# Substitutions in a nanobody directed at a four helix bundle protein

The target is a four helix bundle protein from Bacteroidales.

Target sequence: MNNAIDLAFLTVKVATLKDEKAKMIVEGASLAYNIAQVTRFRSMIVELSQICNYIVYKARITGECTQGEYDLALECQRQIEECNKQIAKHETMTMVDGISLLIDMLGNLNKK

Starting nanobody (VHH), numbered sequentially rather than by an antibody scheme: EVQLVESGGGLVQAGGSLRLSCVASGIDVEESLMAWYRQPPGNERDWVATIFGSVTVYADSVKGRFTVSRDNAKNTLYLQMNSLEPEDTATYYCWDWFNEIWGQGTLVTVSS

Computed backbone of the complex, before any changes:
């Protein structure tokens, strides 16, 4: 199973649990997952940018750019834009997970 | 010496599928910027798909129908073509951006 499916199953299981320690473990896994997704999309942006840089370099040297080269560069730009949207999404979830962990920790301290 | 050898072309009915192979020697496909192009009868070569690192990029005309992949152990690049249309009829070429070398091509004919 991929990480997104595994995380979804774990989240559902926590919704049925009363154990605060289990809840914090799931929140920590969610945090780790969202950080990993940011890293993955950033790595993809680097690779997409390298393709675009190579196209630009070749065009500068040759003075020409074929339609296929231009189309490839435009598609890379579109995918970079999508990667940035995903990064923003997962960075937001990282902050939510972090705050949720803090609230749970405070709740445990308040019960004492 | 860098060589690219395409295979897997043939005659297929519209709606059908084919998988093309590009066996490389003299380079590592895992570390190369590789692409599939196609040349319809009487037309110029059109860009189809590119693979570099973990990213794959597709022309709009083939998105959702074609998938590029590679088998690093066999040093082979693949193009899985599904839901083929008569407009996909072309000679398909493998291209290595870094060495600027084409394969000899493999003919795909899609009948209506």

All structures here are computed, so every effect on binding is a prediction and not a measurement.

## 1. Val57→Leu

Introduced into the binder, Val57→Leu improves the predicted affinity over the starting design, which is the initial reference. In CDR2, Val57 rests against the target's Leu72, Glu75 and Cys76. Leucine keeps Leu72 and Glu75, loses Cys76, and reaches Leu48 and Gln79. Elsewhere, binder Thr56 gives up a backbone hydrogen bond to Gln79, and binder Lys63 no longer lies against Glu75. The longer hydrophobic reach, particularly to Leu48, probably outweighs these losses. This variant becomes the reference.

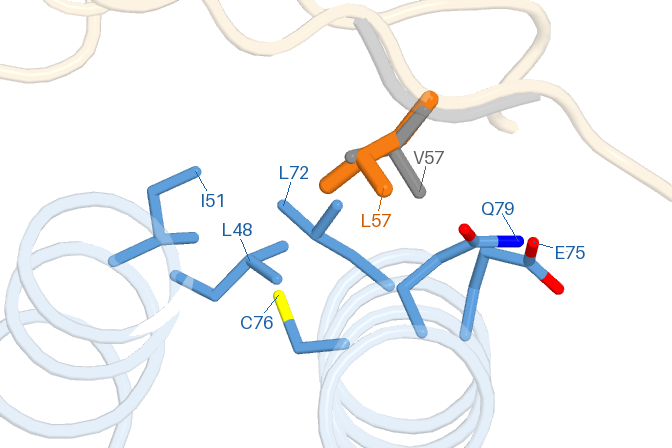
Val57→Leu, with the old side chain in gray, the new one in orange, and target Leu48, Ile51, Leu72, Glu75, Cys76 and Gln79 in blue. Throughout, dashed lines are the polar contacts of just the one model drawn; the text counts only contacts that most of the models share.

## 2. Ser54→Asn

The Ser54→Asn variant is predicted to engage the target less strongly than the reference does. Ser54, in CDR2, forms both backbone and side-chain hydrogen bonds with target Glu47. Asparagine retains only the backbone bond. A short hydroxyl may meet this carboxylate more easily than a longer amide, although the missing bond need not be the cause of the decline. Serine stays.

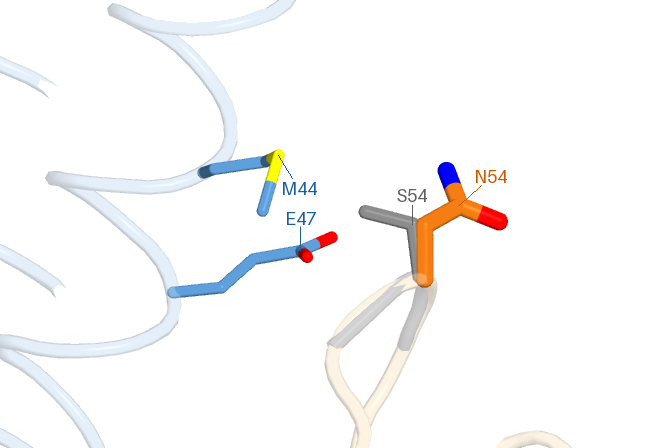
Ser54→Asn beside target Met44 and Glu47.

## 3. Val55→Tyr

For Val55→Tyr, the prediction is far weaker binding. Val55 of CDR2 nestles against Met44, Glu47 and Leu48 on a target helix. With tyrosine, the binder cannot be placed reliably, so its new contacts are unknown. A plausible reading is that a site suited to a compact, branched hydrocarbon has no room for a phenol ring. Valine is retained.

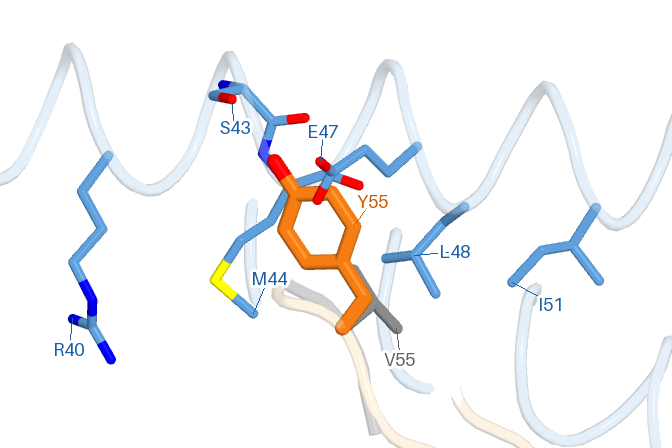
Val55→Tyr laid onto the earlier design's pose, with target Arg40, Ser43, Met44, Glu47, Leu48 and Ile51.

## 4. Leu57→Met

Placed in the binder, Leu57→Met severely compromises the computed affinity. Leu57 spans target Leu48, Leu72, Glu75 and Gln79, whereas the methionine variant yields no trustworthy arrangement of the complex. Both side chains are hydrophobic and similar in volume, which suggests that shape matters here: a flexible, unbranched thioether may be a poor substitute for the forked end of leucine. The size of the loss remains unexplained, and Leu57 stays.

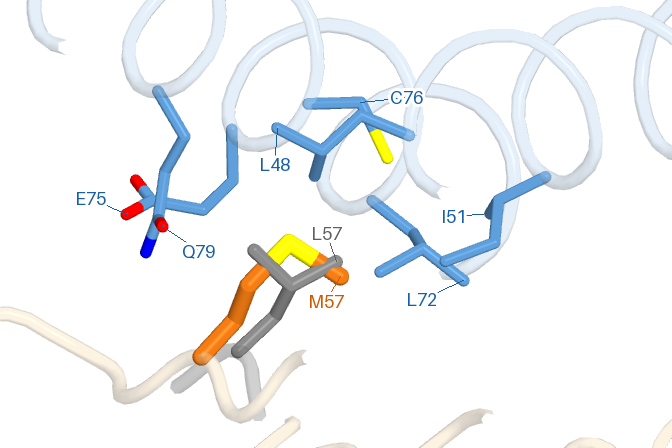
Leu57→Met among target Leu48, Ile51, Leu72, Glu75, Cys76 and Gln79.

## 5. Leu33→Arg

The Leu33→Arg variant is expected to engage the target far less strongly than the reference. Leu33, in CDR1, makes a hydrophobic contact with target Ile51. No dependable binding mode emerges with arginine. Its long side chain ends in a strongly hydrated charge, which is probably costly to bury beside a hydrocarbon. The substitution is discarded.

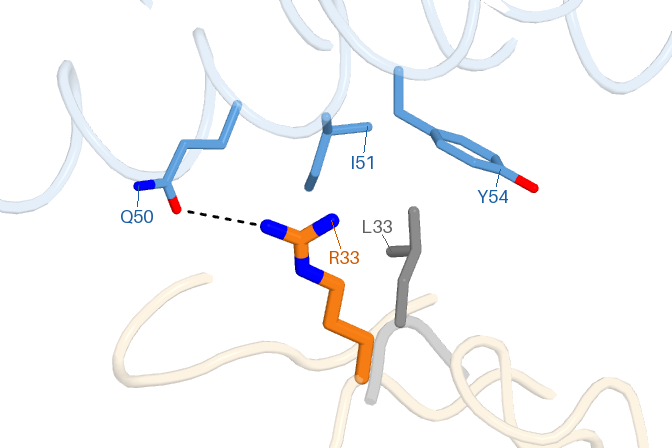
Leu33→Arg near target Gln50, Ile51 and Tyr54.

## 6. Val55→Lys

For Val55→Lys, the computed verdict is far worse binding. Valine's fit against target Met44, Glu47 and Leu48 gives way to a complex too uncertain to interpret. Lysine could in principle pair with Glu47, but the other partners are nonpolar. Together with the tyrosine variant, this suggests that the position needs a small hydrophobic side chain. The reference keeps Val55.

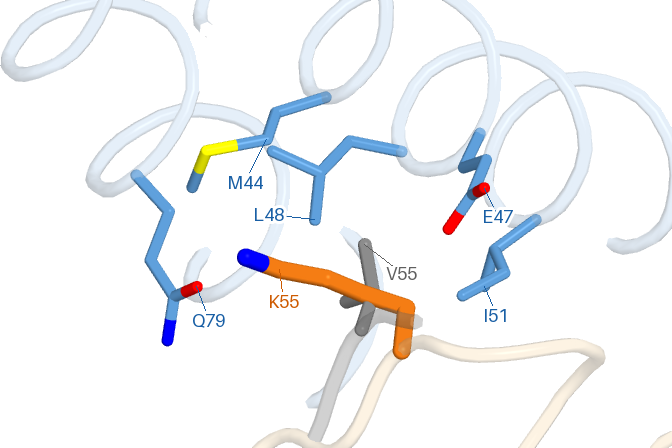
Val55→Lys with target Met44, Glu47, Leu48, Ile51 and Gln79.

## 7. Leu33→Glu

Introduced into the binder, Leu33→Glu gives a greatly reduced predicted affinity. Where leucine leans on target Ile51, glutamate leaves the binder without a well-defined position. Charges of either sign fare badly at this CDR1 site, so the likely problem is the replacement of a nonpolar contact by a group that prefers water. Leu33 remains.

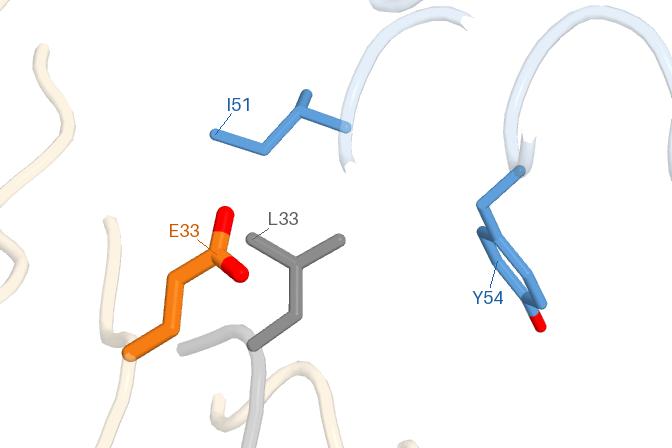
Leu33→Glu beside target Ile51 and Tyr54.

## 8. Trp97→Arg

The Trp97→Arg variant is modelled as binding much less strongly than the reference. In CDR3, Trp97 lies across target Tyr54, Ile55, Glu69 and Leu72 and has a backbone hydrogen bond with Tyr54. The arginine variant has no credible docked structure, despite the possible attraction to Glu69. Its positive charge may be unwelcome near target Lys58, but there are no new contacts against which to check this inference. The substitution is not carried forward.

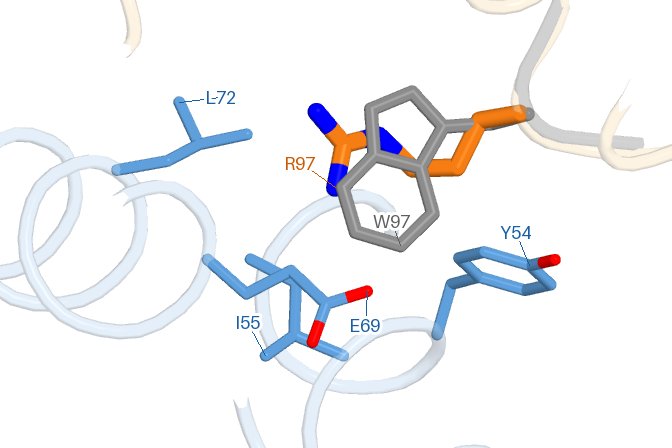
Trp97→Arg with target Tyr54, Ile55, Glu69 and Leu72.

## 9. Phe52→Tyr

For Phe52→Tyr, the prediction is better binding. The CDR2 phenylalanine sits against target Glu47, Gln50 and Ile51. Tyrosine preserves these contacts and adds a hydrogen bond to Gln50, while binder Leu57 gains contact with target Cys76. The benefit plausibly comes from supplying a hydroxyl to a neighboring amide without sacrificing the fit of the ring. This variant, carrying Tyr52 and Leu57, becomes the reference.

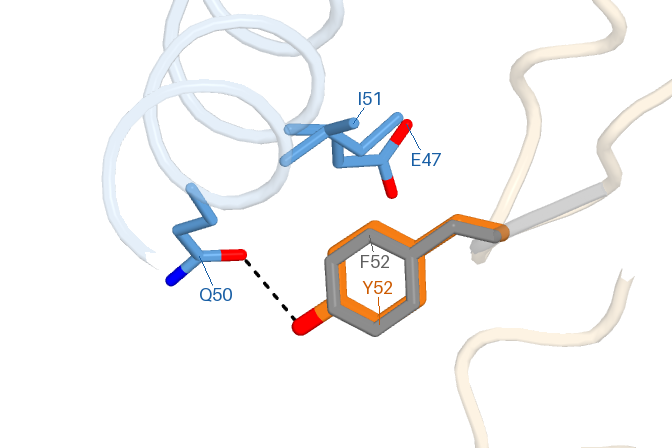
Phe52→Tyr against target Glu47, Gln50 and Ile51.

## 10. Tyr58→Ile

Placed in the binder, Tyr58→Ile leaves the predicted affinity roughly conserved. Although it follows Leu57 in CDR2, Tyr58 only grazes target Glu75, and isoleucine does the same. The side chain appears too peripheral for the exchange of an aromatic ring for an aliphatic branch to matter. The reference keeps tyrosine.

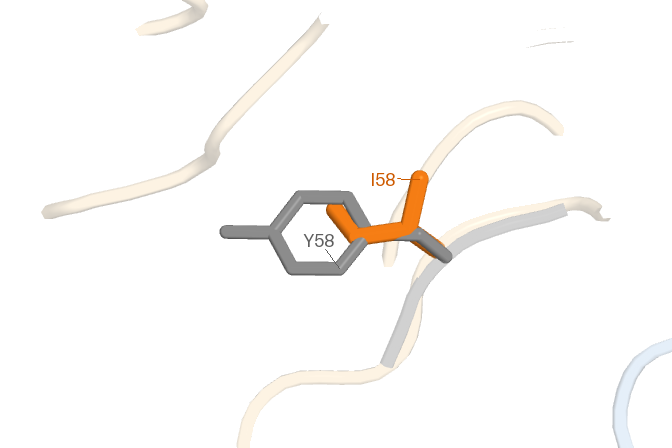
Tyr58→Ile, with no target residue close enough to be drawn.

## 11. Phe98→Leu

The Phe98→Leu variant is predicted to hold the target less strongly than the reference does. Phe98 of CDR3 contacts target Tyr54, and so does leucine, but the contact between binder Leu57 and target Cys76 disappears. Leucine may match the tyrosine ring less well, or the binder may settle a little differently as a whole. The contacts do not distinguish these possibilities. Phe98 is retained.

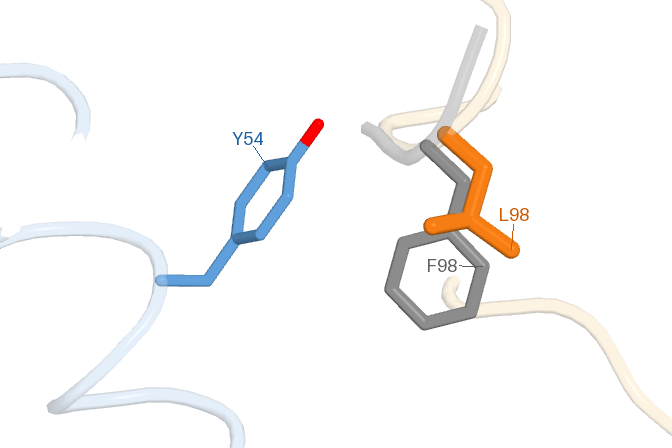
Phe98→Leu beside target Tyr54.

## 12. Phe98→Glu

For Phe98→Glu, the computed verdict is worse binding. Phenylalanine's contact with target Tyr54 dwindles to a marginal one with glutamate, and binder Leu57 again loses target Cys76. A carboxylate is generally a poor partner for the face of an aromatic ring, which may account for the separation. The reference is unchanged.

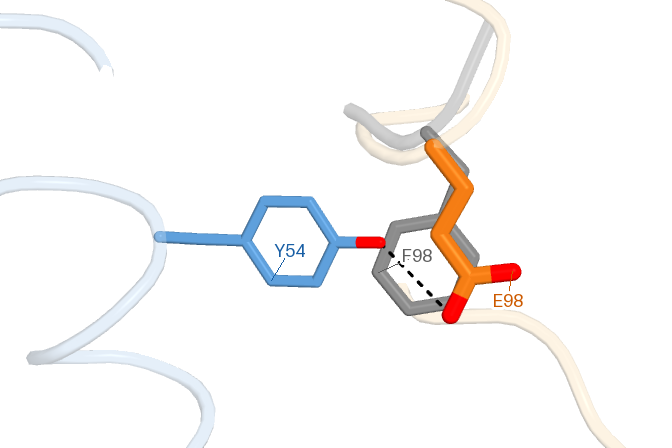
Phe98→Glu beside target Tyr54.

## 13. Tyr52→Lys

Introduced into the binder, Tyr52→Lys compromises the modelled affinity. Like tyrosine, lysine hydrogen-bonds to target Gln50 and touches Ile51, and it adds a salt bridge to target Glu47. However, the ring's close fit against Glu47 and Gln50 is gone, as is the side-chain hydrogen bond from binder Ser54 to Glu47. An ion pair on a flexible chain apparently does not repay those losses. Tyr52 stays.

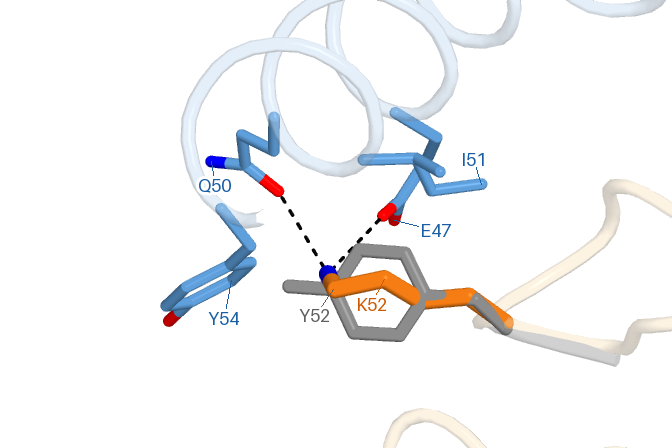
Tyr52→Lys with target Glu47, Gln50, Ile51 and Tyr54.

## 14. Trp97→Glu

The Trp97→Glu variant is predicted to engage the target more strongly than the reference does. In that reference, Trp97 covers target Ile55, Lys58, Glu69 and Leu72. Glutamate gives up Ile55 and Leu72, lies against target Tyr54 and Glu69, and forms a salt bridge with Lys58. The binder's framework Tyr37 also comes into contact with target Gly68.

These gains seem to outweigh both the loss of the indole and the nearby negative charge of Glu69. Pairing with Lys58 would also explain why glutamate and arginine have opposite effects here. The variant becomes the reference, with Glu97 joining Tyr52 and Leu57.

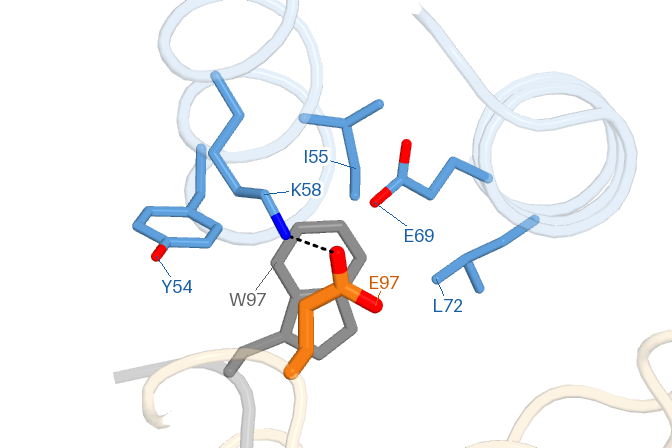
Trp97→Glu among target Tyr54, Ile55, Lys58, Glu69 and Leu72.

## 15. Tyr58→Phe

For Tyr58→Phe, the prediction is no appreciable difference in binding. With or without its hydroxyl, the binder's ring merely brushes target Glu75. This agrees with the isoleucine variant and suggests that the side chain contributes little to recognition. Tyr58 remains in the reference.

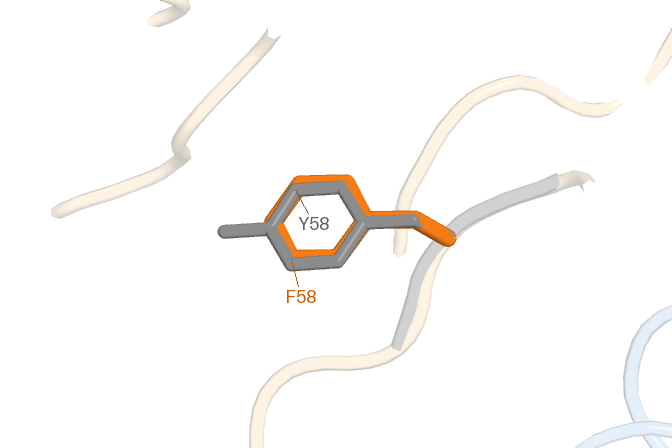
Tyr58→Phe, with no target residue near enough to appear.

## 16. Phe98→Ile

Placed in the binder, Phe98→Ile gives a computed affinity that is about unchanged. Isoleucine maintains the contact with target Tyr54, and binder Glu97 gains a backbone hydrogen bond to target Lys58, which may offset the loss of the ring. The less favorable leucine variant has Trp97 as its neighbor, so the difference between the isomers could reflect either their shape or their background. Phe98 is kept.

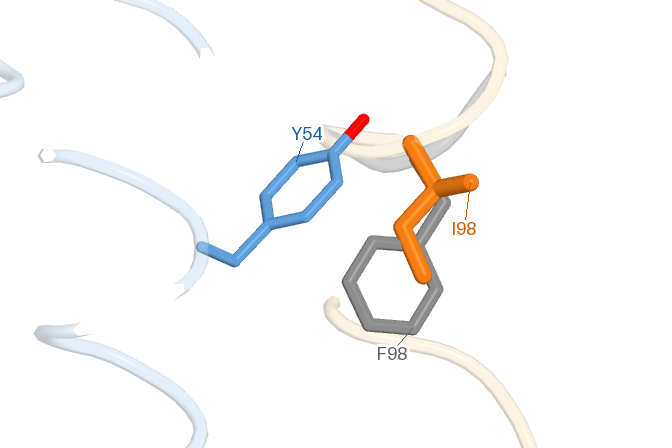
Phe98→Ile beside target Tyr54.

## 17. Leu57→Thr

The Leu57→Thr variant is expected to bind less strongly than the reference. Threonine still meets target Leu72 and Glu75 but lacks leucine's contacts with Leu48, Cys76 and Gln79. The backbone hydrogen bond from binder Thr56 to Gln79, also present with valine, returns. Both shorter residues thus permit that bond yet fare worse than leucine, suggesting that filling this space is worth more. Leu57 is retained.

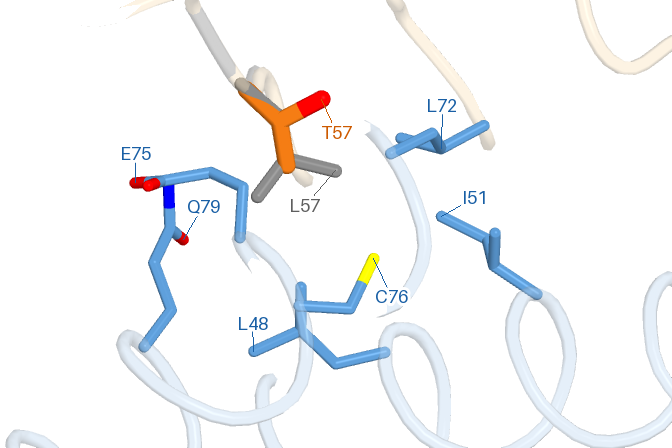
Leu57→Thr among target Leu48, Ile51, Leu72, Glu75, Cys76 and Gln79.

## 18. Ser54→Asp

For Ser54→Asp, the computed verdict is essentially unchanged binding. Aspartate keeps the backbone hydrogen bond to target Glu47, loses serine's side-chain bond, and brings a negative charge close to that glutamate. The contacts do not explain why this is tolerated. Since asparagine loses the same bond, that loss alone is an inadequate account of its poorer result, though the two variants have different references. Serine stays.

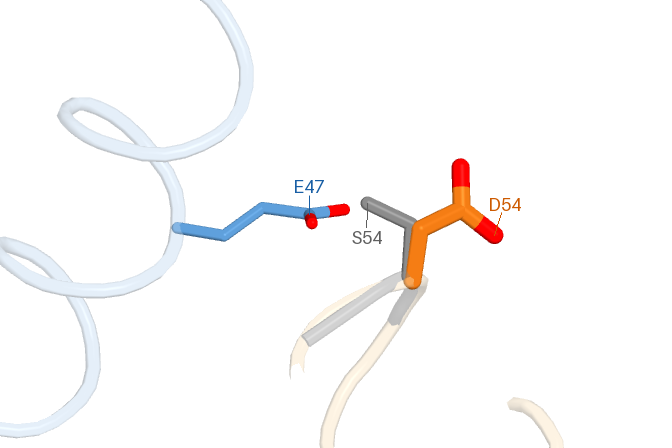
Ser54→Asp beside target Glu47.

## 19. Thr50→Leu

Introduced into the binder, Thr50→Leu sharply lowers the predicted affinity. Thr50 of CDR2 abuts target Leu72, while the leucine variant cannot be positioned with any assurance. Binder Trp47 and Leu57 also gather around Leu72, so a larger side chain may overcrowd the site even though its hydrophobic character seems suitable. Threonine is retained.

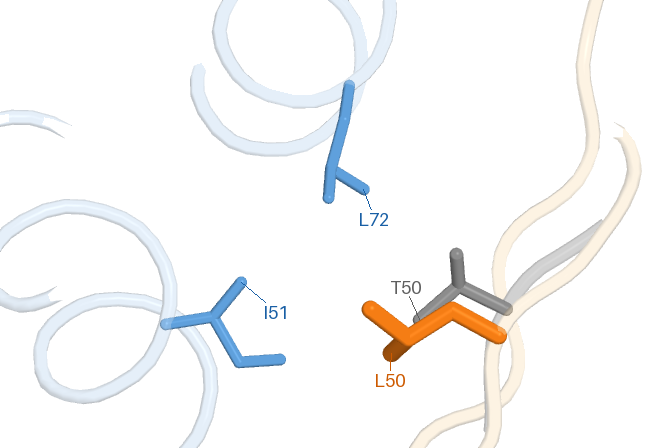
Thr50→Leu near target Ile51 and Leu72.

## The resulting design and what the target favors

The best design overall is Phe52→Tyr/Val57→Leu/Trp97→Glu. It is predicted to bind far better than the starting nanobody, with moderate confidence in the modelled interface.

Final sequence: EVQLVESGGGLVQAGGSLRLSCVASGIDVEESLMAWYRQPPGNERDWVATIYGSVTLYADSVKGRFTVSRDNAKNTLYLQMNSLEPEDTATYYCWDEFNEIWGQGTLVTVSS

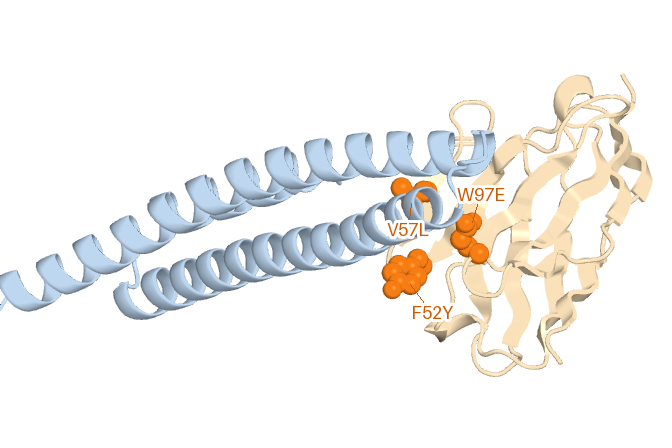
The whole final complex, with the target in pale blue, the binder in pale orange, and the side chains introduced by Phe52→Tyr/Val57→Leu/Trp97→Glu as orange spheres.

The predictions favor a closely fitted CDR2 on the target's helices. Binder position 57 does best with leucine, which reaches from target Leu48 to Leu72, Glu75, Cys76 and Gln79. Position 55 favors compact valine against target Met44, Glu47 and Leu48, and position 50 favors the small threonine beside target Leu72. At position 52, tyrosine combines ring contact with a hydrogen bond to target Gln50. Serine or aspartate serves at binder position 54, and CDR1 favors nonpolar Leu33 against target Ile51.

In CDR3, the predictions favor glutamate at position 97, paired with target Lys58, and phenylalanine at position 98 against target Tyr54, with isoleucine comparable when Glu97 is present. Other modelled contacts are untested by substitution. Binder Glu100 also pairs with Lys58, framework Trp47 covers target Gly68, Asp71, Leu72 and Glu75, and framework Lys63 forms a salt bridge with Glu75.

On the binder, the predictions most strongly disfavor a charge at 33, leucine at 50, a bulky or long charged residue at 55, methionine at 57 and arginine at 97. Lysine at 52, asparagine at 54, threonine at 57, and leucine or glutamate at 98 carry smaller penalties, while the substitutions at 58 make little difference. Overall, the models favor nonpolar side chains of matching size and shape around target Leu48, Ile51 and Leu72, supported by a hydrogen-bond partner for Gln50 and a negative charge facing Lys58.